# Minibinder variants against sulfur reduction protein DsrE

Target, sulfur reduction protein DsrE: MMPKLIFNCTHGRDDAERATLPFIAANVAAVSGQVAYVLLTVEGVWLATNGYADDIHFEGMPELRPLIDEFVDSGGAVWACGACTKPRGITEDQLRKGAQIVGAAMVVEEIAGGAQHISFA

Starting design, a 65-residue minibinder: SSKYISSRELLEFLKKVLQDKSKTPREALEEVINFLLEKAGIDAGIEPSEEQAEAFAKFMKKFFS

Predicted structure:
Amino acid sequence: MMPKLIFNCTHGRDDAERATLPFIAANVAAVSGQVAYVLLTVEGVWLATNGYADDIHFEGMPELRPLIDEFVDSGGAVWACGACTKPRGITEDQLRKGAQIVGAAMVVEEIAGGAQHISFA
Amino acid sequence: SSKYISSRELLEFLKKVLQDKSKTPREALEEVINFLLEKAGIDAGIEPSEEQAEAFAKFMKKFFS
């Protein structure tokens, strides 16, 4: 059974560096054949919306929008926590390609099935 | 309980692996993925295929050159 990895991302435009790092790591996991998810929570859920990431760039790192595109094109999944999207008014019609809104049950099911998570500080 | 990577730790590790000119793309990918798996608490020892190594080299060239 191939390991499943969940990369937690809690930042968006509020912290370009911490918004970018999970997608760097997730891309490496995806190209290595791992099942990889980026789980967006708190301010990070804005990254699931179409166009939001277009202007996010921490100098010295890749631009975020192309990095997310690469992750999705490699088979990676972008999960936006529904508990965080709802109070922000984010709906499914606003989502970028490869993003979906997920509930806690779906995340818990993956962890119970052996998925391991990595957080960035 | 929590598995964390600092910004500095990840970037320093990537820099170290990528600057080692003695490494093939397959060796580099193997080191990076196994670093991530270790941080996730997984002791799997993944050996990338040649196809995966080529994809990694393209990714690194596109985003880090």

The site on DsrE centers on a largely hydrophobic helix face that runs from L21 through I24, A25 and V28 to V31 and S32. On one side lie the target's C-terminal strand, Q116 to A121, and its N-terminal residues. On the other is a loop and helix patch formed by M61, P62, P66, L67 and E70.

The binder has a short strand, which pairs with the target's C-terminal strand, followed by three helices. All structures and binding effects described here are computed predictions, with no experimental measurement behind them. Each design is made from, and compared with, the best one so far, called the working design.

## L36P

Swapping L36 in the binder's second helix for proline gives a design that ranks far worse. Leucine rests against target A25 and V28, whereas proline only grazes target I118. Binder K3 and I5 also lose backbone hydrogen bonds to the target strand. Proline cannot donate a helical hydrogen bond, so it probably distorts the helix as well as removing hydrophobic packing.

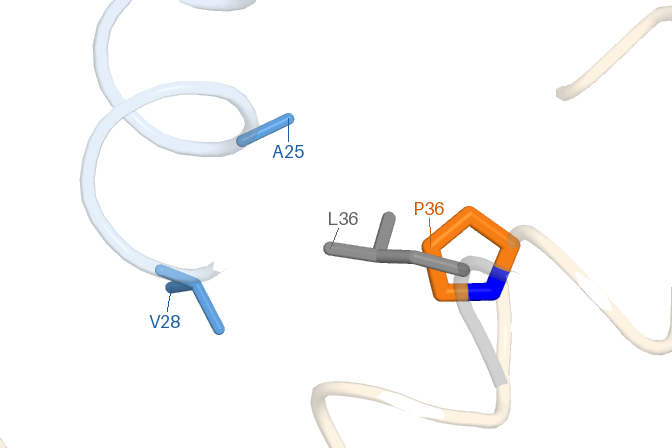
L36P beside target A25 and V28, with the old side chain in gray, the new one in orange and target residues in blue. Dashes in these pictures mark polar contacts in a single prediction; only those that persist from model to model count as bonds in the text.

## F56Y+F59M

With F56Y+F59M, both in the third helix, the ranking is about the same. Tyrosine at 56 keeps target V31 but lets go of V28. Methionine at 59 keeps target N27 and trades L67 and E70 for V28. The gains and losses may offset one another. The starting sequence remains the working design.

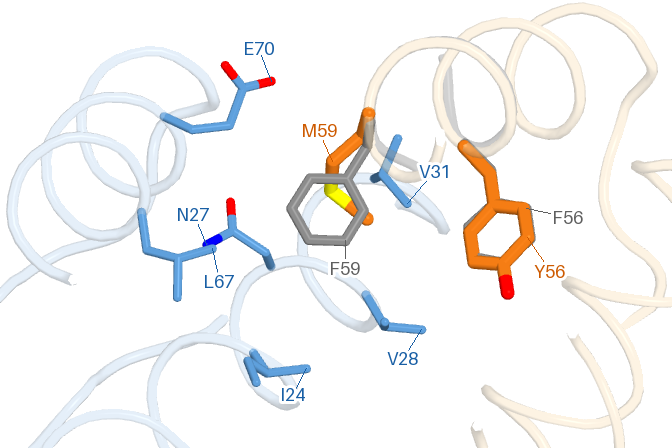
F56Y+F59M among target I24, N27, V28, V31, L67 and E70.

## L36V+F59N

L36V+F59N, spanning the second and third helices, makes the design far less likely to bind, by the model. The binder cannot be placed reliably, so the new contacts are unknown. Valine has less reach than the leucine that met target A25 and V28, and asparagine is a small, polar substitute for the ring that met target N27, L67 and E70. Either swap could be responsible, and neither is kept.

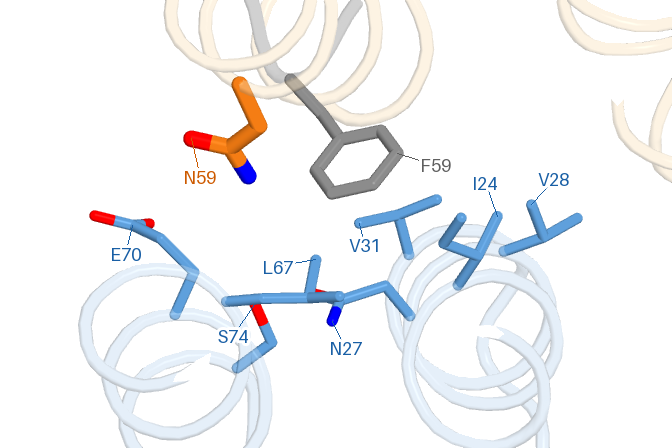
F59N with nearby target residues, including N27, V28, L67 and E70.

## I33L

I33L, in the second helix, leaves predicted binding essentially unchanged. Isoleucine touches target A29, S32 and Q34, and leucine keeps S32 and Q34. The position seems to tolerate different branching in a hydrophobic side chain of the same size. I33 stays.

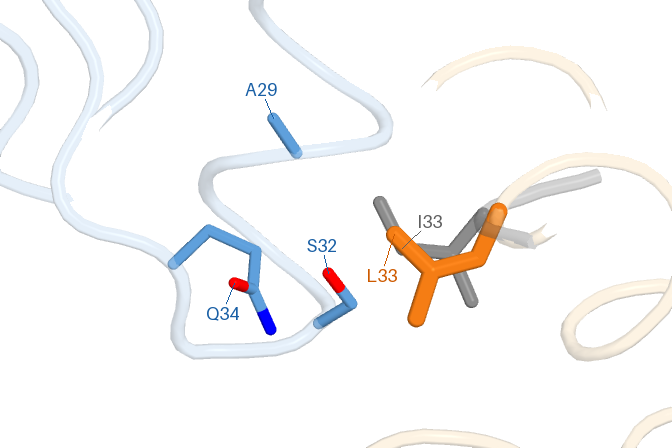
I33L next to target A29, S32 and Q34.

## Y4I

The predicted effect of Y4I, in the binder's strand, is positive. Tyrosine lies against target S119, while isoleucine meets target A121. Farther away, binder I46 gains contact with target P3, and binder A55 with target V31. Side chains branched at the beta carbon favor extended backbones, so isoleucine may help by steadying the paired strand. Y4I enters the working design.

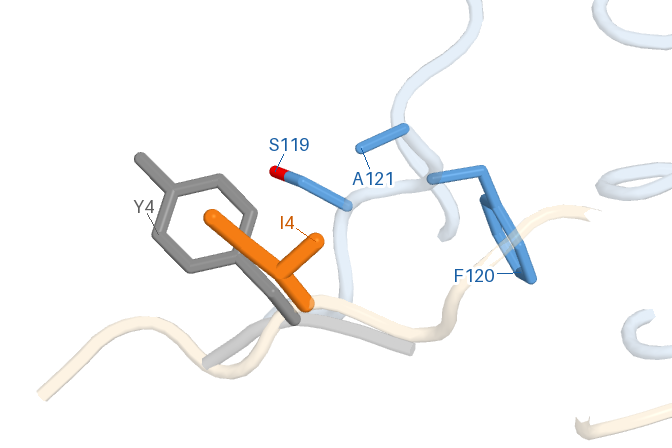
Y4I alongside target S119, F120 and A121.

## L10F

With L10F in the first helix, the design ranks higher. Leucine only skims target L21, I24 and A25, but phenylalanine settles against L21, A25 and F120. The larger ring plausibly fills a hydrophobic space between the target's helix and strand. Other contacts shift too: binder L37 and A44 reach target M2, and binder L29 moves from target S32 to V31. L10F is carried forward with Y4I.

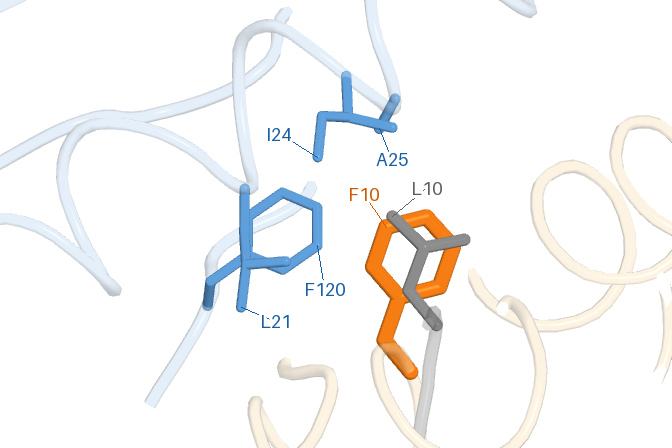
L10F among target L21, I24, A25 and F120.

## S7H

S7H, at the start of the first helix, is predicted to impair binding. Histidine keeps serine's hydrogen bonds to target A121, adds one to target R18, and leans on R18 and L21. Elsewhere, binder L37 and A44 lose target M2, with L37 picking up target P3. The local contacts look richer and do not explain the drop. Serine is retained.

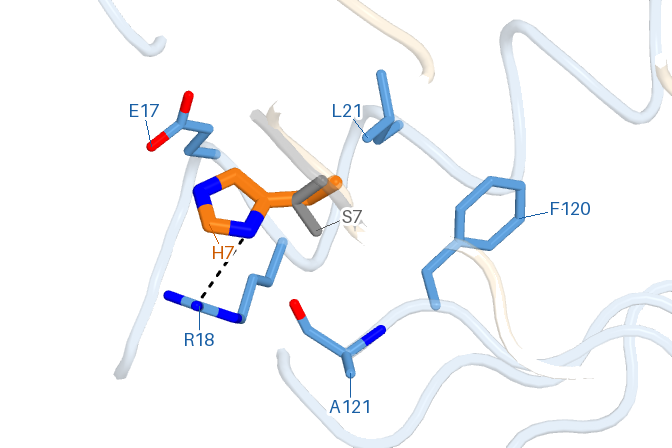
S7H near target E17, R18, L21, F120 and A121.

## L36S+L37K+F59M

The combination L36S+L37K+F59M ranks far lower. In the second helix, L36 covers target A25 and V28 and L37 covers target M2 and L5, but neither serine nor lysine holds a lasting contact. Binder L29 and I33 also lose contacts with the target helix. In the third helix, methionine at 59 keeps target N27 and leaves L67 and E70 for V28 and V31.

F59M was tolerated alongside F56Y, so the likelier cause is the pair of polar residues on a hydrophobic face. The working design is unchanged.

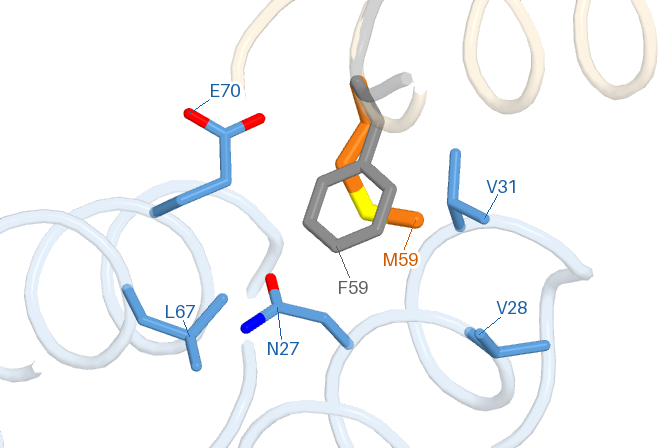
F59M with target N27, V28, V31, L67 and E70.

## F64M

F64M, in the binder's C-terminal tail, ranks worse. Both side chains touch target I24 and P62, but binder F59 loses target E70 and binder L37 loses target M2. A rigid ring may seat this end of the binder better than a flexible methionine does. F64 stays.

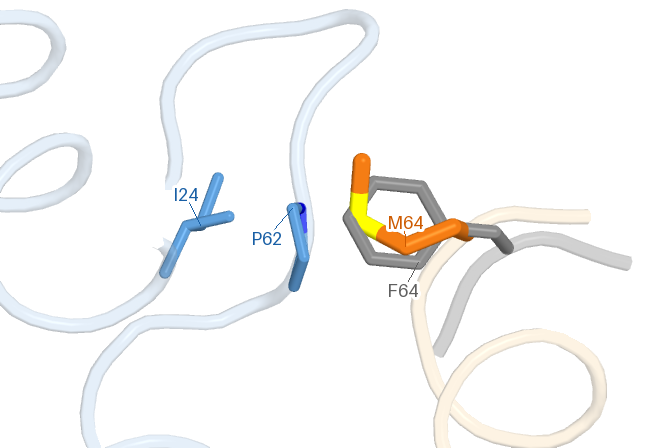
F64M beside target I24 and P62.

## A40F

For A40F, in the second helix, the predicted effect is strongly negative. Alanine sits against target I118, and phenylalanine spreads over Q116, H117 and I118. Although binder S1 and F10 gain contacts, binder L36 loses target V28 and binder L29 loses target V31. The ring may act as a wedge that lifts the second helix from the target. Alanine is kept.

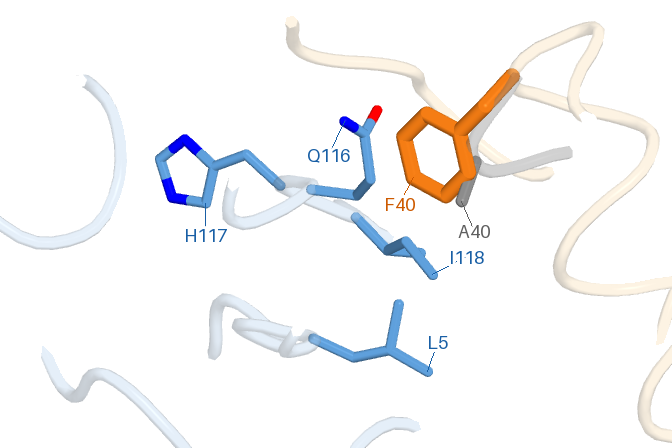
A40F near target L5, Q116, H117 and I118.

## K3W+I5L+L11I

Together, K3W+I5L+L11I, in the N-terminal loop, strand and first helix, rank far worse. W3 and L5 preserve the binder's backbone pairing, and leucine at 5 still meets target I118 and F120. Isoleucine at 11 keeps target M61 and adds E17 and L21, while binder L37 and A44 lose target M2.

These contacts do not account for so large a fall. Backbone preference may contribute, since beta branching leaves the strand and enters a helix, but no swap is isolated. All three are dropped.

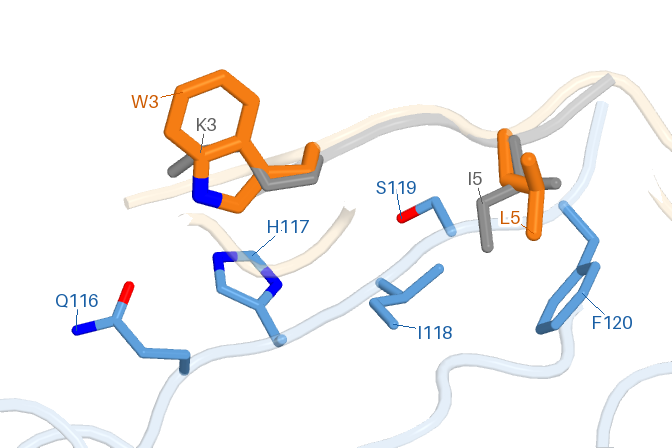
K3W+I5L along target Q116, H117, I118, S119 and F120.

## F63V

By the model, F63V in the third helix makes binding less likely. Phenylalanine spans target P62, P66, L67 and E70, whereas valine reaches only P62 and L67. The smaller side chain apparently covers too little of this patch, and F63 remains.

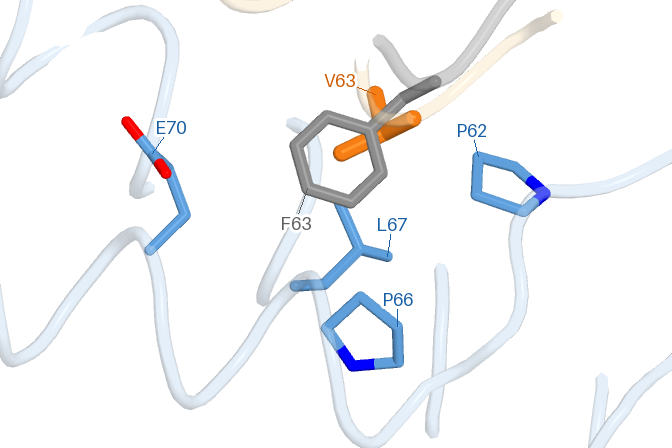
F63V facing target P62, P66, L67 and E70.

## S6L+Q52L

S6L+Q52L is predicted to impair binding severely. In the strand, serine at 6 only brushes target A121, and leucine reaches target F120. In the third helix, leucine at 52 still touches target S32 but cannot make glutamine's hydrogen bond to that residue's backbone. Among other shifts, binder F10 trades target L21 for I24. The missing hydrogen bond is a plausible cost, though S6L could matter as much. Neither swap is kept.

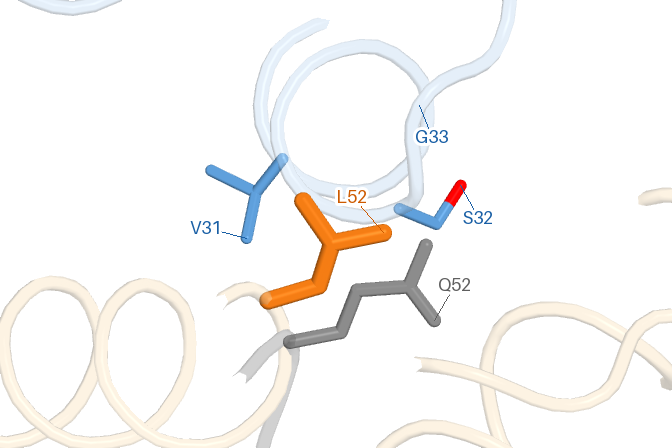
Q52L beside target V31, S32 and G33.

## L14V

With L14V in the first helix, the design ranks lower. Leucine only just reaches target I24, and valine has no consistent contact with the target, although binder F10 now touches I24. Valine's shorter reach and weaker helix preference may both count against it. L14 stays.

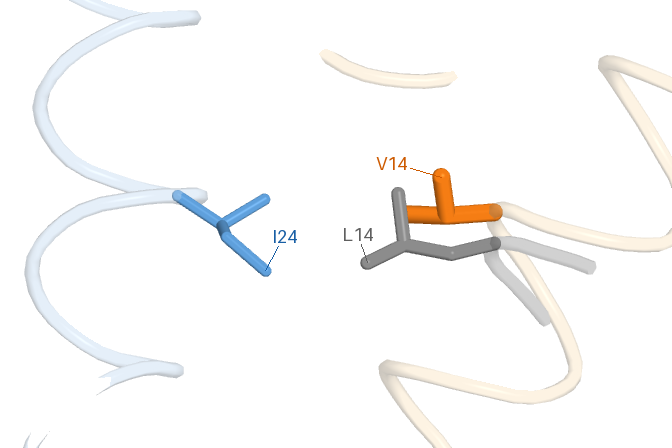
L14V opposite target I24.

## K3H+V32L

K3H+V32L is predicted to improve binding. In the N-terminal loop, histidine keeps lysine's backbone bonds to target H117 and S119 and adds a hydrogen bond to target Q116. In the second helix, leucine at 32 meets target V28 as valine did, and it generally suits a helix better. Binder F10 and L14 both gain packing against target I24, and binder S1 pairs with the backbone of target H117. The benefit cannot be assigned to either swap alone, and both join the working design.

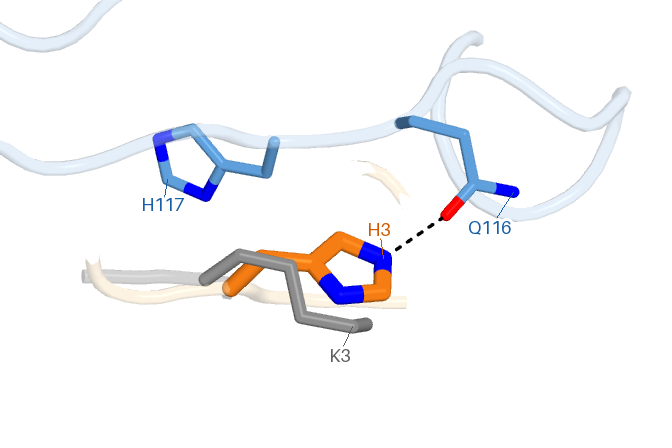
K3H next to target Q116 and H117.

## L14M

L14M, in the first helix, ranks about level with the working design. Methionine lies against target I24 just as leucine now does, though binder F10 loses its own contact there. Taken with L14V, this suggests that position 14 needs a side chain long enough to reach target I24, with some freedom in shape. Leucine is retained.

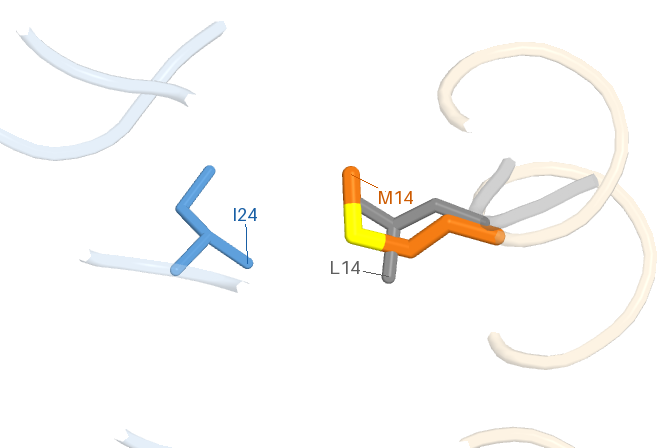
L14M opposite target I24.

## S6D+L11A+A28K

The design with S6D+L11A+A28K ranks better. In the strand, aspartate at 6 only grazes target A121, as serine did. In the first helix, alanine at 11 keeps target L21 and gives up M61. Position 28 of the binder, in the second helix, has no stable target contact before or after.

Binder S7 now rests on target R18. Binder H3 trades its hydrogen bond to target Q116 for one to the backbone of H117, while S1 and H3 lose their backbone pairing with that target residue. A smaller residue at 11 may let the first helix settle differently, or the new charges may help, but the contacts do not single out a cause. All three swaps are carried forward.

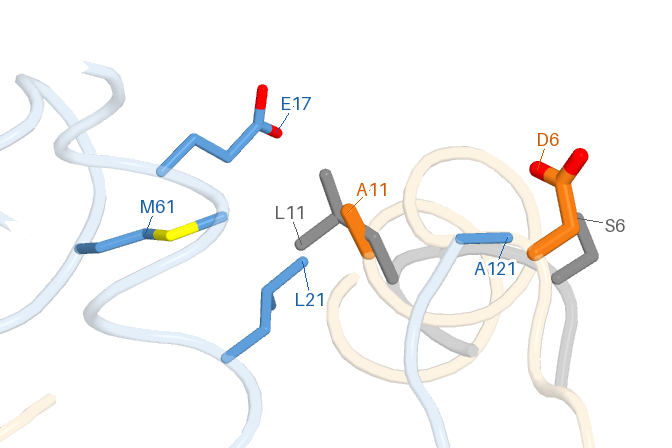
S6D+L11A with target E17, L21, M61 and A121.

## I4T

The predicted effect of I4T, in the strand, is about neutral. In this background, both isoleucine and threonine make only glancing contact with target S119 and A121. Both are beta-branched, which fits the idea that strand preference matters more here than hydrophobic packing. I4 stays.

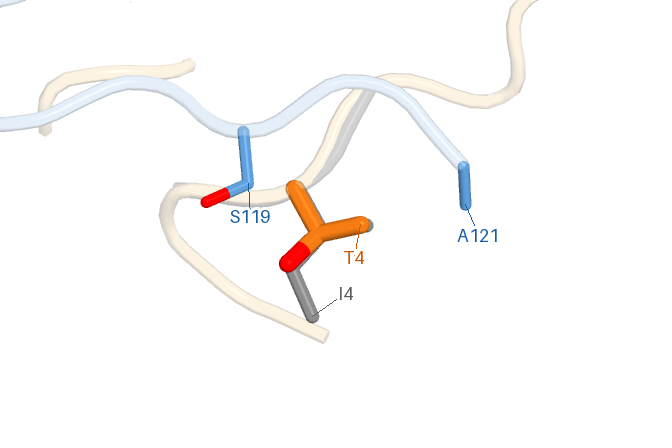
I4T alongside target S119 and A121.

## A44S

A44S, in the loop after the second helix, makes no appreciable difference to the ranking. Alanine sits against target M2, and serine hardly reaches it. That contact appears to contribute little, and A44 is kept.

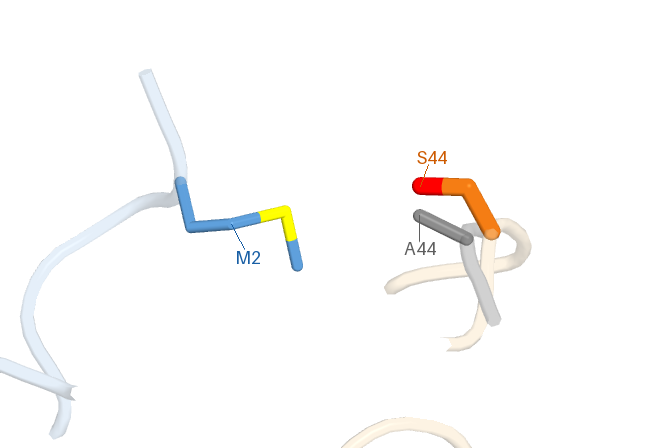
A44S beside target M2.

## The resulting design

The best design overall carries K3H+Y4I+S6D+L10F+L11A+A28K+V32L. It ranks far higher than the start, and its interface is predicted with confidence.

Its sequence: SSHIIDSREFAEFLKKVLQDKSKTPREKLEELINFLLEKAGIDAGIEPSEEQAEAFAKFMKKFFS

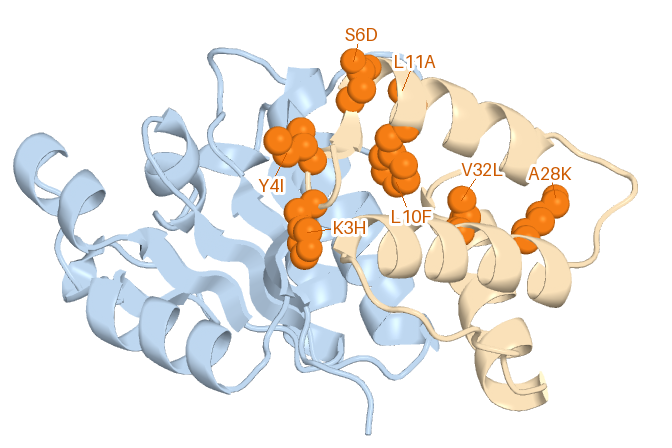
The whole final complex, with the target in pale blue, the binder in pale orange and side chains that differ from the start as orange spheres.

## What DsrE wants from a binder

The predictions favor a short binder strand paired with target S119 and A121, with binder I5 against target I118 and F120. A beta-branched residue suits position 4, and serine is preferred to histidine at 7. In the first helix, they favor an aromatic ring at 10, between target L21, A25 and F120, and leucine or methionine at 14 to reach target I24.

Across the middle of the site, the favored second helix has a hydrophobic face: leucine at 32, 36 and 37, isoleucine or leucine at 33, and a small alanine at 40. Beyond it, phenylalanines at 63 and 64 are preferred around target P62, and large side chains at 56 and 59 cover the target helix, with F56Y+F59M tolerated. The best design also keeps the hydrogen bond from binder Q52 to target S32 and a salt bridge from binder K62 to target E70, though neither is tested alone.

The predictions argue against proline or polar residues on the second helix's contact face, bulk at 40, and shortening 14 or 63 to valine. Extra contacts are an unreliable guide by themselves, since S7H and A40F each touch more of the target locally and still rank lower.